Student: Let's take a nanobody against a CDI immunity protein domain-containing protein from Bacillota. Residues are numbered straight along each chain, not by an antibody scheme.
Target sequence: MIINNKNKSKIEELLNLYYWVIGDEKLLFVLDKYSNCEGFGVENIWCCFANEFQEWEEDYFGESGVEYYFDYPALEKDCMVILTYKEFYEYLLDFCKKYVEKHSEEKDIIYEYLNNIKVNLNLNL
Starting nanobody: QVQLVESGGGLVQPGGSLRLSCAASGSTFSFVDMGWYRQAPGKQRELVAHISSSGSTYYADSVKGRFTISRDNAKNTVYLQMNSLKPEDTAVYYCNEGRKFGGRSGFRVLPSANSWGQGTQVTVSS

A model of the two together, with the target as the first chain:
């Protein structure tokens, strides 16, 4: 099942599940992966960037963007979210802002990664 | 970037054995799945074996029963024990982080595009 970009609250719910499953101890590792245009995943939840696929590969989903996949039993039904780089960054920024409110000692390193990600995705935000 | 250094390759006769090692840098080794890949001249790189961060393993059909992947998280090291070697196993062998990709029909792994090392040559020849 592919989630429509018009359902922002559902997308936020799914991305919160992703980070909850990953866990706080891996957040900086995941941001480092994102800064290299790579995703990360565990068990039944994973993230991939478009540049990780070649056009001839079965799982290719386009020239740009970020894909999140949620397999049973993480959800009752298998679910996929495909985001533009802008959408991806906006959701990530919102999550990290809430995270640093409760982890202020990590604020500087997290914002450094966020800036690197923004630059590497060529975003004018 | 994670640095990965392969070693243990060499020249061996058919039926022989080799043990490959892959040393990884950093404290995050225990977070990632790891895999062994191989590339023969003129061929595409192919997955040989995979081990998850929790120790679950997968093998390509061509090596199942002959090769064993293992990991030692305390040493940041992945191993490939290669038994009953055949000439068709001749290739450069690489380790890399791998990400299990999809849980539906079949097993698929997406390696890190930026972490490939120099590899270690395995040559099986009489």
């Amino acid at each position: 099942m592919i989630i429509n970009n018009k359902n922002k609250s559902k997308i936020e719910e799914l991305l919160n599940l992703y980070y909850w499953v990953i866990g706080d101890e891996k957040l900086l590792f995941v941001l480092d992966k994102y800064s290299n245009c790579e995703g990360f995943g565990v068990e039944n939840i994973w993230c991939c960037f478009a540049n990780e696929f070649q056009e001839w590969e079965e799982d290719y989903f386009g020239e740009s963007g970020v894909e999140y996949y949620f397999d049973y039993p993480a959800l009752e039904k298998d679910c996929m979210v495909i985001l533009t780089y802008k959408e991806f960054y906006e959701y990530l920024l919102d999550f990290c802002k809430k995270y640093v409110e409760k982890h202020s000692e990590e604020k500087d390193i997290i914002y450094e990664y966020l800036n690197n990600i923004k630059v590497n995705l060529n975003l004018n935000l | 970037q994670v640095q990965l250094v392969e070693s243990g390759g060499g020249l061996v006769q058919p039926g022989g054995s080799l043990r490959l090692s892959c040393a990884a840098s950093g404290s995050t080794f225990s977070f990632v799945d790891m895999g062994w890949y191989r590339q023969a001249p003129g061929k595409q790189r192919e997955l040989v074996a995979h081990i998850s961060s929790s120790g679950s393993t997968y093998y390509a059909d061509s090596v199942k029963g002959r090769f064993t992947i293992s990991r030692d998280n305390a040493k940041n090291t992945v191993y490939l024990q290669m038994n009953s070697l055949k000439p068709e196993d001749t290739a450069v062998y690489y380790c890399n982080e791998g990400r299990k990709f999809g849980g539906r029909s079949g097993f698929r792994v997406l390696p890190s595009a930026n972490s490939w090392g120099q590899g270690t040559q395995v040559t099986v020849s009489s």
How does this starting design sit on the target?

Tutor: Mostly through CDR3, with CDR1 at one edge. Everything here, poses and rankings alike, comes from computation; no assay stands behind it. In the model, the binder's T28, F31 and V32 in CDR1 pack on the target helix around F29, and F31 also touches the target's K26. In CDR3, binder E97 pairs with the target's K33, and binder R99 forms a salt bridge with E52 while lying against the G39-F40 loop. Binder F101 sits among the target's W46, C48, F53 and D59. Further along, binder R104 hydrogen-bonds to Y69, R108 pairs with D59, L110 packs on C48, E52 and F53, and S112 hydrogen-bonds to E38. The target surface here mixes aromatic residues with many acids.

Student: If it isn't too much trouble, could you let me know whether E97S, R99Y and S112F together are likely to hurt the interaction with the target?

Tutor: Yes, the prediction is much worse binding. The model finds no pose it can trust for this mutant, so there are no new contacts to read. What the mutations put at risk is clear: E97's salt bridge with the target's K33, R99's with E52, and S112's hydrogen bond to E38. Losing two charged pairs at once may be the problem, but the three changes can't be separated.

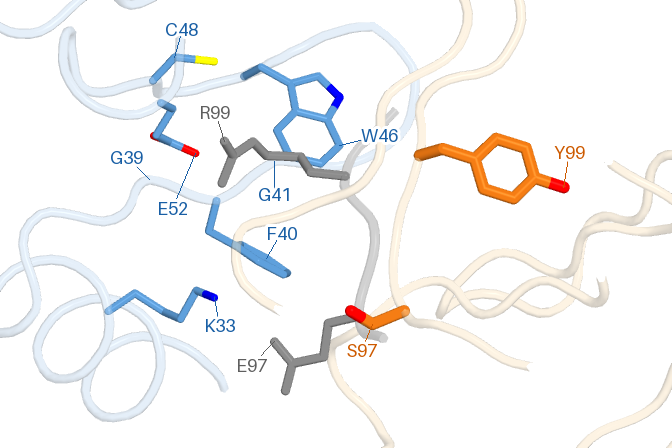
Close-up of R99Y and E97S, with the old side chains in gray, the new ones in orange, and the target's K33, G39, F40, G41, W46, C48 and E52 in blue. Dashes in these pictures mark polar contacts in a single prediction; the text counts only contacts that most of the models share.

Student: Could V32T, R104G and L110F give the binder a tighter hold on the target?

Tutor: No, a looser hold is predicted. T32 only grazes the target's F29, where V32 packed on it. G104 has no side chain to replace R104's hydrogen bond to Y69, and it makes no lasting contact. F110 still packs on the target's E52 and F53 but leaves C48. The lost arginine is a plausible cause, though the group hides each mutation's share.

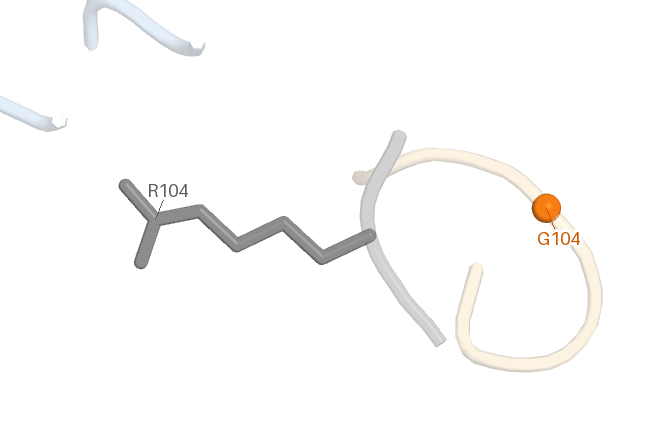
Close-up of R104G, with the old binder laid onto the new pose and no target residue close enough to be drawn.

Student: Is binding better after F101L alone, or not?

Tutor: Not better; it is predicted to be about unchanged, so the working design stays as it is. L101 keeps only the packing on the target's F53, giving up W46, C48 and D59. The hydrogen bonds from R104 to Y69 and from A113's backbone to E38 also go. In return, binder S54 hydrogen-bonds to the target's E43, and G103's backbone to D71. Those gains may offset the smaller side chain's losses.

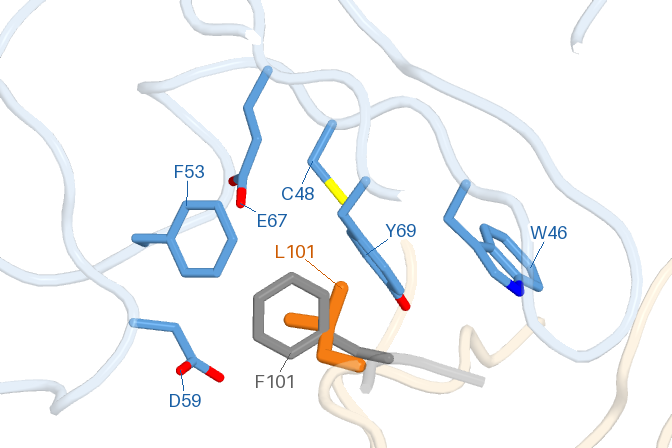
Close-up of F101L with the target's W46, C48, F53, D59, E67 and Y69.

Student: Estimate whether G102L, R104T and R108Y improve, impair or maintain binding.

Tutor: They likely impair it. L102 makes only slight contact with the target's D71 and D78. T104 swaps the hydrogen bond to Y69 for packing and hydrogen bonds at E58, through both its side chain and its backbone. Y108 sits loosely near F53, E57, E58 and D59, without R108's salt bridge to D59. Taking two positive charges away from an acidic stretch is a likely reason, but the mutant doesn't say which mutation matters most.

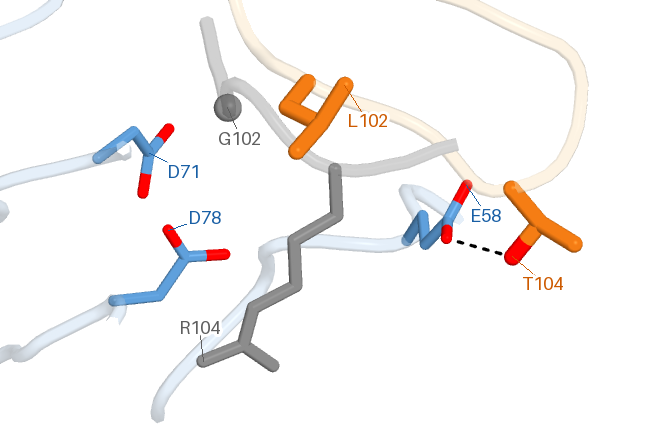
Close-up of R104T and G102L, with the old binder laid onto the new pose, showing the target's E58, D71 and D78.

Student: Is this binder a worse binder after F31Q than the working design is?

Tutor: Yes, it is predicted to bind much worse. This is a single mutation, so the effect belongs to position 31. F31 packs on the target's K26 and F29; with Q31 the model no longer settles on a credible pose. A polar side chain is probably a poor partner for F29's ring.

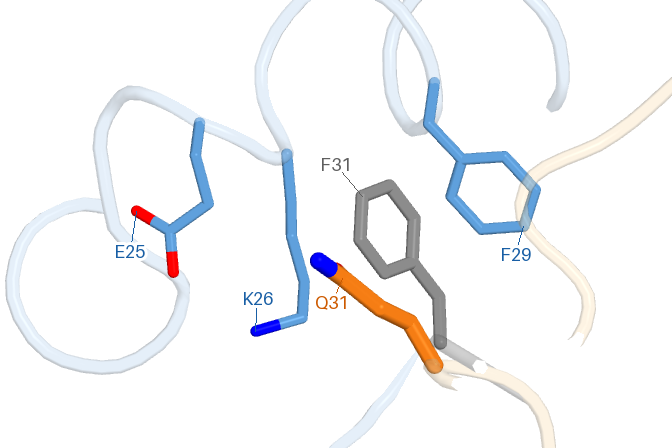
Close-up of F31Q, with the mutant laid onto the earlier design's pose, showing the target's E25, K26 and F29.

Student: Is complex formation with the target favoured or disfavoured by R99E?

Tutor: Strongly disfavoured, by the prediction. R99 forms a salt bridge with the target's E52, and its side chain hydrogen-bonds to the backbone of G39 and C47. E99 reverses the charge, and no reliable pose comes back. The simplest inference is that a negative side chain is repelled by E52.

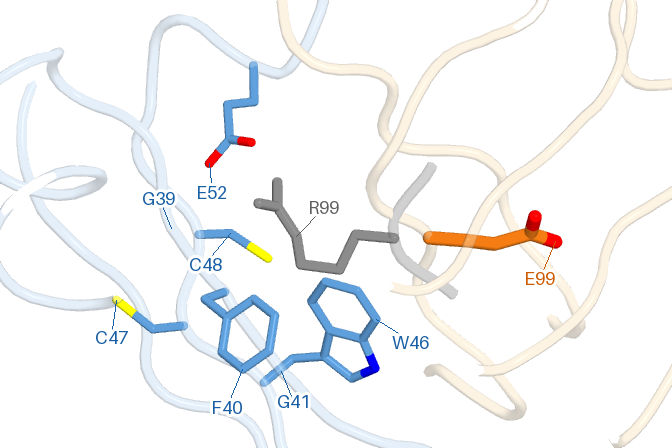
Close-up of R99E with the target's G39, F40, G41, W46, C47, C48 and E52.

Student: Are F31Y, F101E and G103Y, taken together, likely to hurt the interaction?

Tutor: Yes, they are predicted to weaken it. Y31 keeps F31's packing on the target's K26 and F29, so nothing visible is lost there. E101 holds on to F53 but drops W46 and C48, and its negative charge lies close to the target's D59. Y103 packs on D59, while R104 loses its hydrogen bond to Y69. Repulsion between E101 and D59 is a reasonable suspect, not an isolated cause.

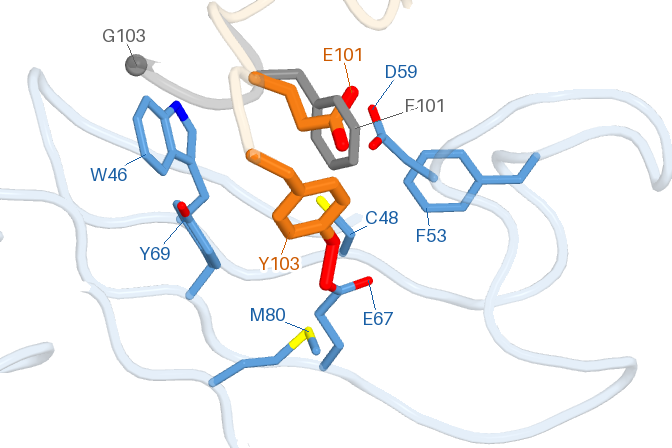
Close-up of F101E and G103Y with the target's W46, C48, F53, D59, E67, Y69 and M80.

Student: Could F101Y give the binder a tighter hold on the target?

Tutor: Yes, a tighter hold is predicted, and F101Y joins the working design. Y101 still packs on the target's W46, F53 and D59, and now hydrogen-bonds to D59 as well. It gives up C48, and R104 loses its hydrogen bond to Y69. Tyrosine probably helps by keeping an aromatic ring while adding a polar group that D59 can use.

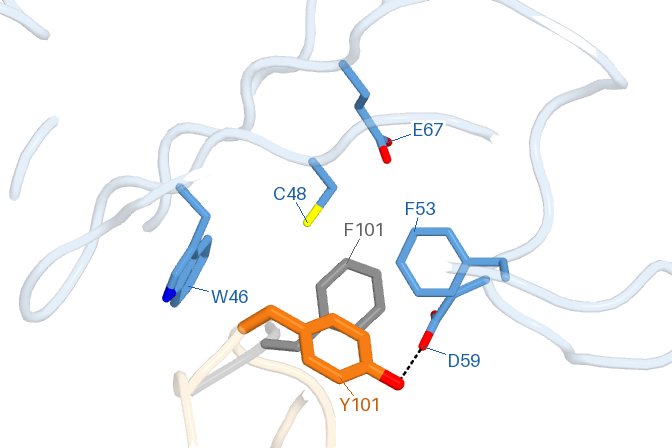
Close-up of F101Y with the target's W46, C48, F53, D59 and E67.

Student: With Y101 in place, is binding better after T28N, R99K and G102R, or not?

Tutor: Not better; the mutant is predicted to come out level, and none of the three is carried forward. N28 packs on the target's F29 just as T28 did. K99 keeps the salt bridge with E52 and the contacts with G39 and F40. R102 adds salt bridges with D71 and D78, and R104 moves in on E58 and D59. The contacts don't explain why so many additions bring no predicted gain.

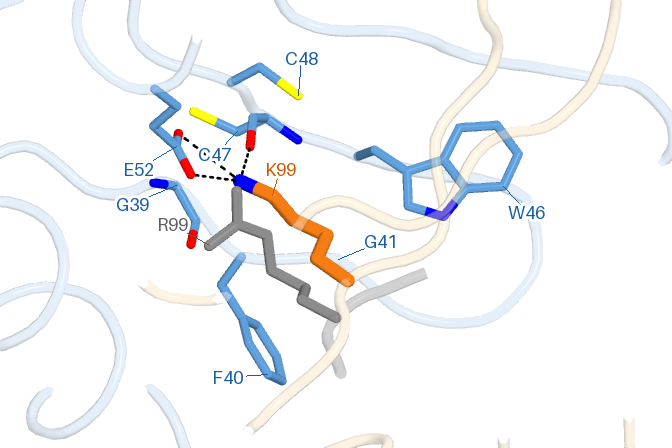
Close-up of R99K with the target's G39, F40, G41, W46, C47, C48 and E52.

Student: Estimate whether S112I improves, impairs or maintains binding.

Tutor: It likely impairs binding. S112 hydrogen-bonds to the target's E38; I112 finds no steady partner, and the whole pose shifts. S52 and S54 pick up hydrogen bonds to the target's E43, but R99 leaves G39 for W46. An oily side chain can't replace a hydrogen bond to an acid, which is the likely trouble.

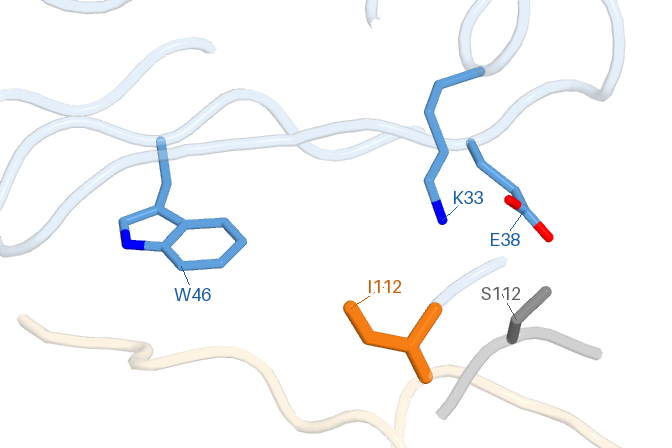
Close-up of S112I with the target's K33, E38 and W46.

Student: Is this binder a worse binder after R99K, Y101F and G102R than the working design is?

Tutor: No, it is predicted to bind much better, and all three mutations enter the working design. K99 keeps the salt bridge with the target's E52 and now packs on G39, W46 and C48. F101 gives up the hydrogen bond to D59 but packs on W46, C48, F53 and Y69. R102 reaches D71 and forms a salt bridge with D78. Binder D33 also packs on W46, and S54 hydrogen-bonds to E43. Placing positive charge beside D78 may contribute, but the gain belongs to the group.

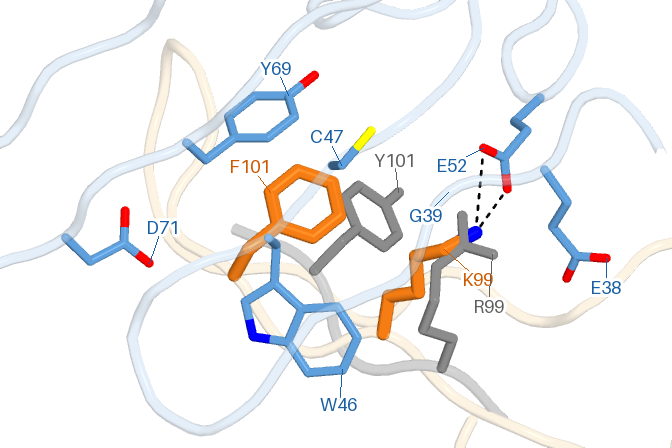
Close-up of R99K and Y101F with the target's E38, G39, W46, C47, E52, Y69 and D71.

Student: Starting from K99, F101 and R102, is complex formation favoured or disfavoured by F31L, F101K and R102N?

Tutor: Strongly disfavoured, as modelled. L31 keeps the target's F29 but loses K26. K101 forms salt bridges with D59 and E67, yet leaves W46, C48 and F53. N102 still touches D71 and D78, with a hydrogen bond to D78 in place of the salt bridge. The pose shifts too. Perhaps the new charge pairs at 101 don't make up for the lost aromatic packing, though three mutations share the result.

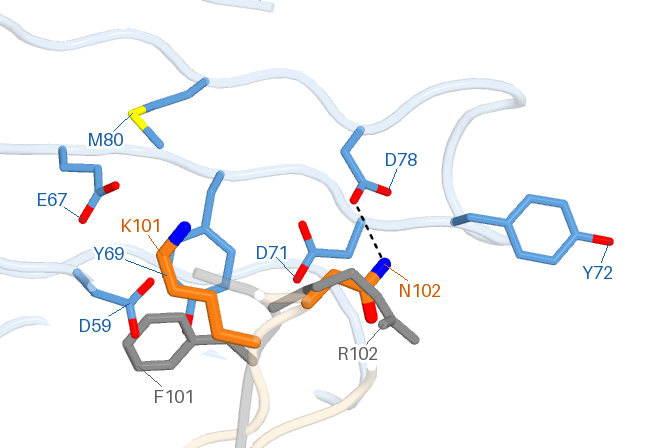
Close-up of F101K and R102N with the target's D59, E67, Y69, D71, Y72, D78 and M80.

Student: Are E97R, F101L and G103Y likely to hurt the interaction?

Tutor: Yes, badly, according to the prediction. R97 loses E97's salt bridge and puts a positive charge near the target's positive K33. L101 is left with faint contact at C48 and D59. Y103 does pack on E58 and D59, but K99 lets go of G39. Like charges at K33 may be part of the cause; the mutant can't show how large a part.

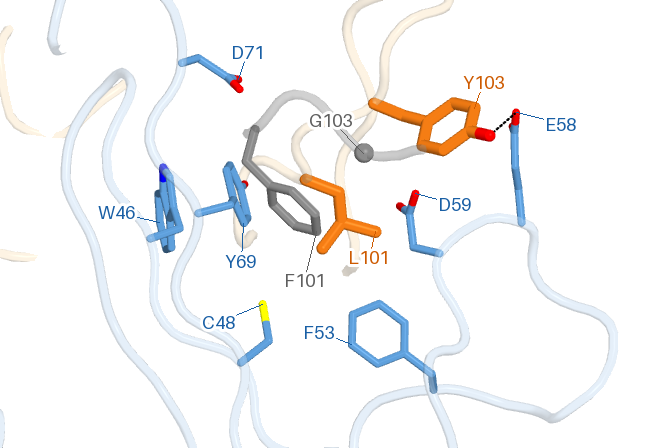
Close-up of F101L and G103Y with the target's W46, C48, F53, E58, D59, Y69 and D71.

Student: Could K99Y, by itself, give the binder a tighter hold?

Tutor: No, a much looser hold is predicted. That is striking, because Y99 looks busy: it packs on the target's G39, F40, W46 and C48, and hydrogen-bonds to E52 and to the backbone of C47. What it lacks is K99's positive charge, so the salt bridge with E52 is gone. That missing charge is the likeliest explanation.

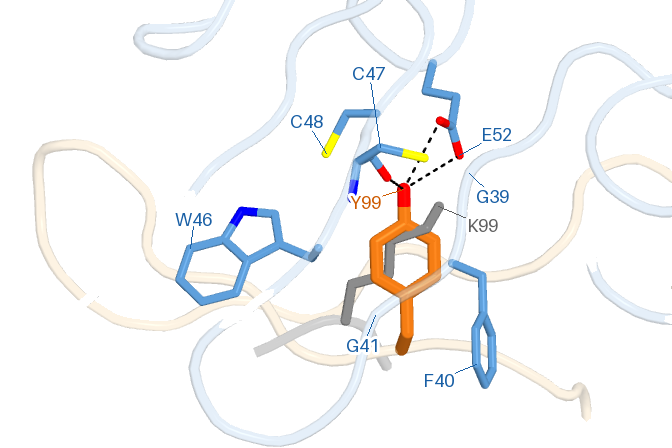
Close-up of K99Y with the target's G39, F40, G41, W46, C47, C48 and E52.

Student: Is binding better after D33Y, S105H and L110H, or not?

Tutor: Not. It is predicted to be much worse, with no dependable pose to inspect. In the working design D33 packs on the target's W46, S105 hydrogen-bonds to E58, and L110 packs on E52 and F53. Swapping L110 for a more polar histidine may cost packing on F53, but nothing here singles out one mutation.

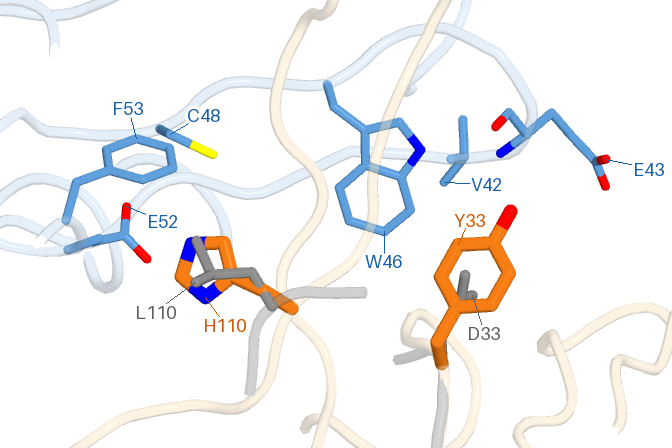
Close-up of L110H and D33Y, with the mutant laid onto the earlier design's pose, showing the target's V42, E43, W46, C48, E52 and F53.

Student: Estimate whether S54G, K99H and S105T improve, impair or maintain binding.

Tutor: They likely impair it severely. G54 loses the hydrogen bond to the target's E43. H99 still packs on G39 and W46 but has no salt bridge with E52. T105 packs on E58 without S105's hydrogen bond. Histidine is often uncharged near neutral pH, so weaker pairing with E52 is a fair inference, with the other two mutations as possible contributors.

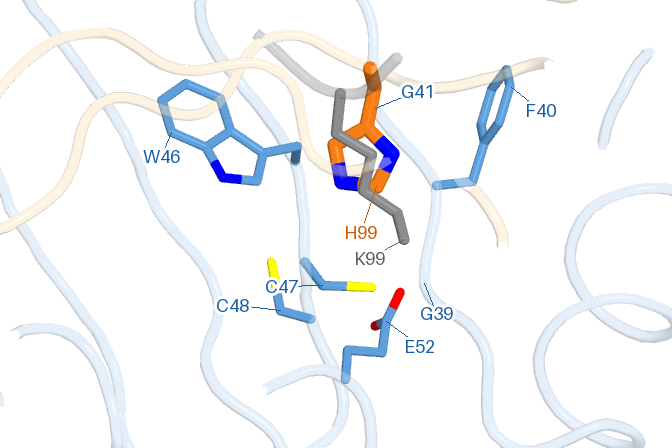
Close-up of K99H with the target's G39, F40, G41, W46, C47, C48 and E52.

Student: Is this binder a worse binder after T28S, R104Q and R108K than the working design is?

Tutor: Yes, it is predicted to bind worse. S28 still packs on the target's F29. R104 pairs with E67 and packs on E58 and M80; Q104 keeps E58 and the backbone hydrogen bond to D59, but loses E67 and M80. K108 holds the salt bridges with E57 and D59 without R108's packing on F53. Glutamine's missing charge opposite E67 probably matters, though it isn't tested alone.

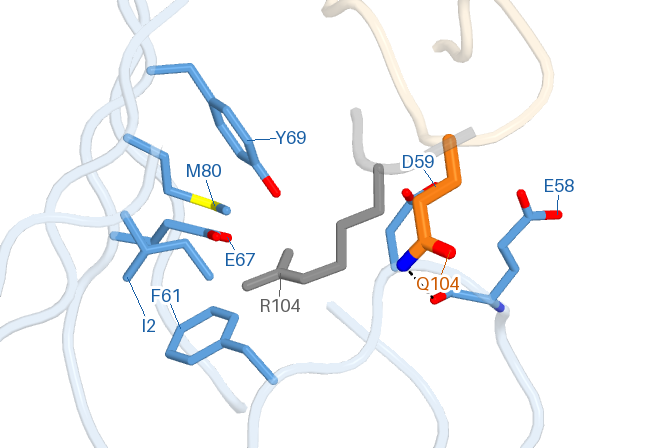
Close-up of R104Q with the target's I2, E58, D59, F61, E67, Y69 and M80.

Student: Is complex formation favoured or disfavoured by T28N, K100A and S112R?

Tutor: Favoured, by the prediction, and all three join the working design. N28 packs on the target's F29 as before. A100 keeps the hydrogen bond to W46, because the binder's backbone makes it. R112 replaces S112's hydrogen bond to E38 with a salt bridge, despite lying near the positive K33. K99 also gains hydrogen bonds to the backbone of G39 and C47. The new charge pair at E38 is a plausible source of the gain, but the three arrive together.

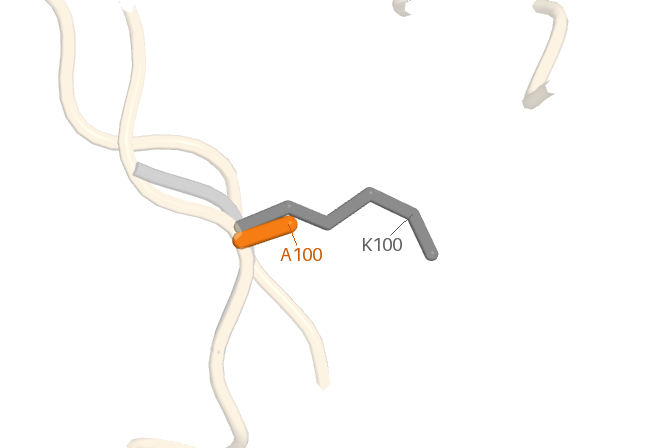
Close-up of K100A, with no target residue close enough to be drawn.

Student: Which design ends up best, and what does it carry?

Tutor: This last one. It differs from the start by T28N, R99K, K100A, G102R and S112R, with phenylalanine back at 101, and it is predicted to bind much better than the starting design.
Final nanobody: QVQLVESGGGLVQPGGSLRLSCAASGSNFSFVDMGWYRQAPGKQRELVAHISSSGSTYYADSVKGRFTISRDNAKNTVYLQMNSLKPEDTAVYYCNEGKAFRGRSGFRVLPRANSWGQGTQVTVSS

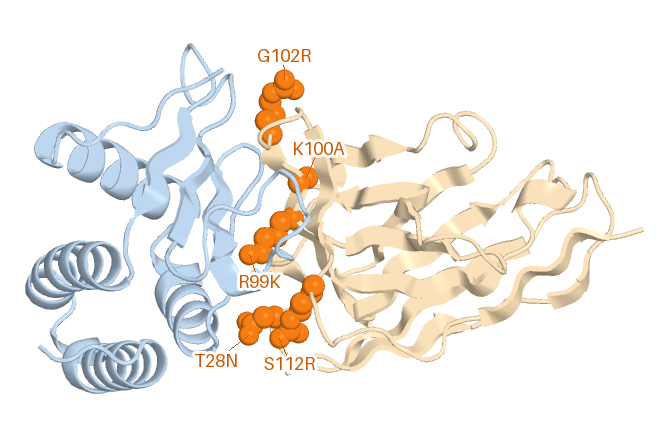
The whole final complex, with the target in pale blue, the binder in pale orange, and the side chains that differ from the start as orange spheres.

Student: So what does this target want from a binder?

Tutor: The predictions favor a positive side chain at binder position 99, facing the target's E52. Arginine and lysine both serve there; glutamate and tyrosine each fail alone, and histidine fails in a group. Position 101 favors an aromatic ring among W46, F53 and their neighbors. Phenylalanine and tyrosine both appear in improved designs, leucine alone merely holds level in the starting design, and the charged replacements appear only in losing groups.

In CDR1, keep F31 against the target's F29: glutamine alone is very costly, while leucine and tyrosine are tried only in losing groups. Position 28 looks more forgiving, since threonine, asparagine and serine all pack on F29.

Around the target's acids, arginine looks useful at 102 near D71 and D78, at 104 near E58 and E67, and at 108 near E57 and D59, though none of these is proven alone. At 112, facing E38, avoid isoleucine; serine works, and arginine arrives with a gain. Keeping E97 opposite K33 also seems prudent, because both replacements sit in losing groups. Above all, avoid negative charge beside the acids, and don't judge a mutation by how many contacts it makes: Y99 makes plenty and is still predicted to lose.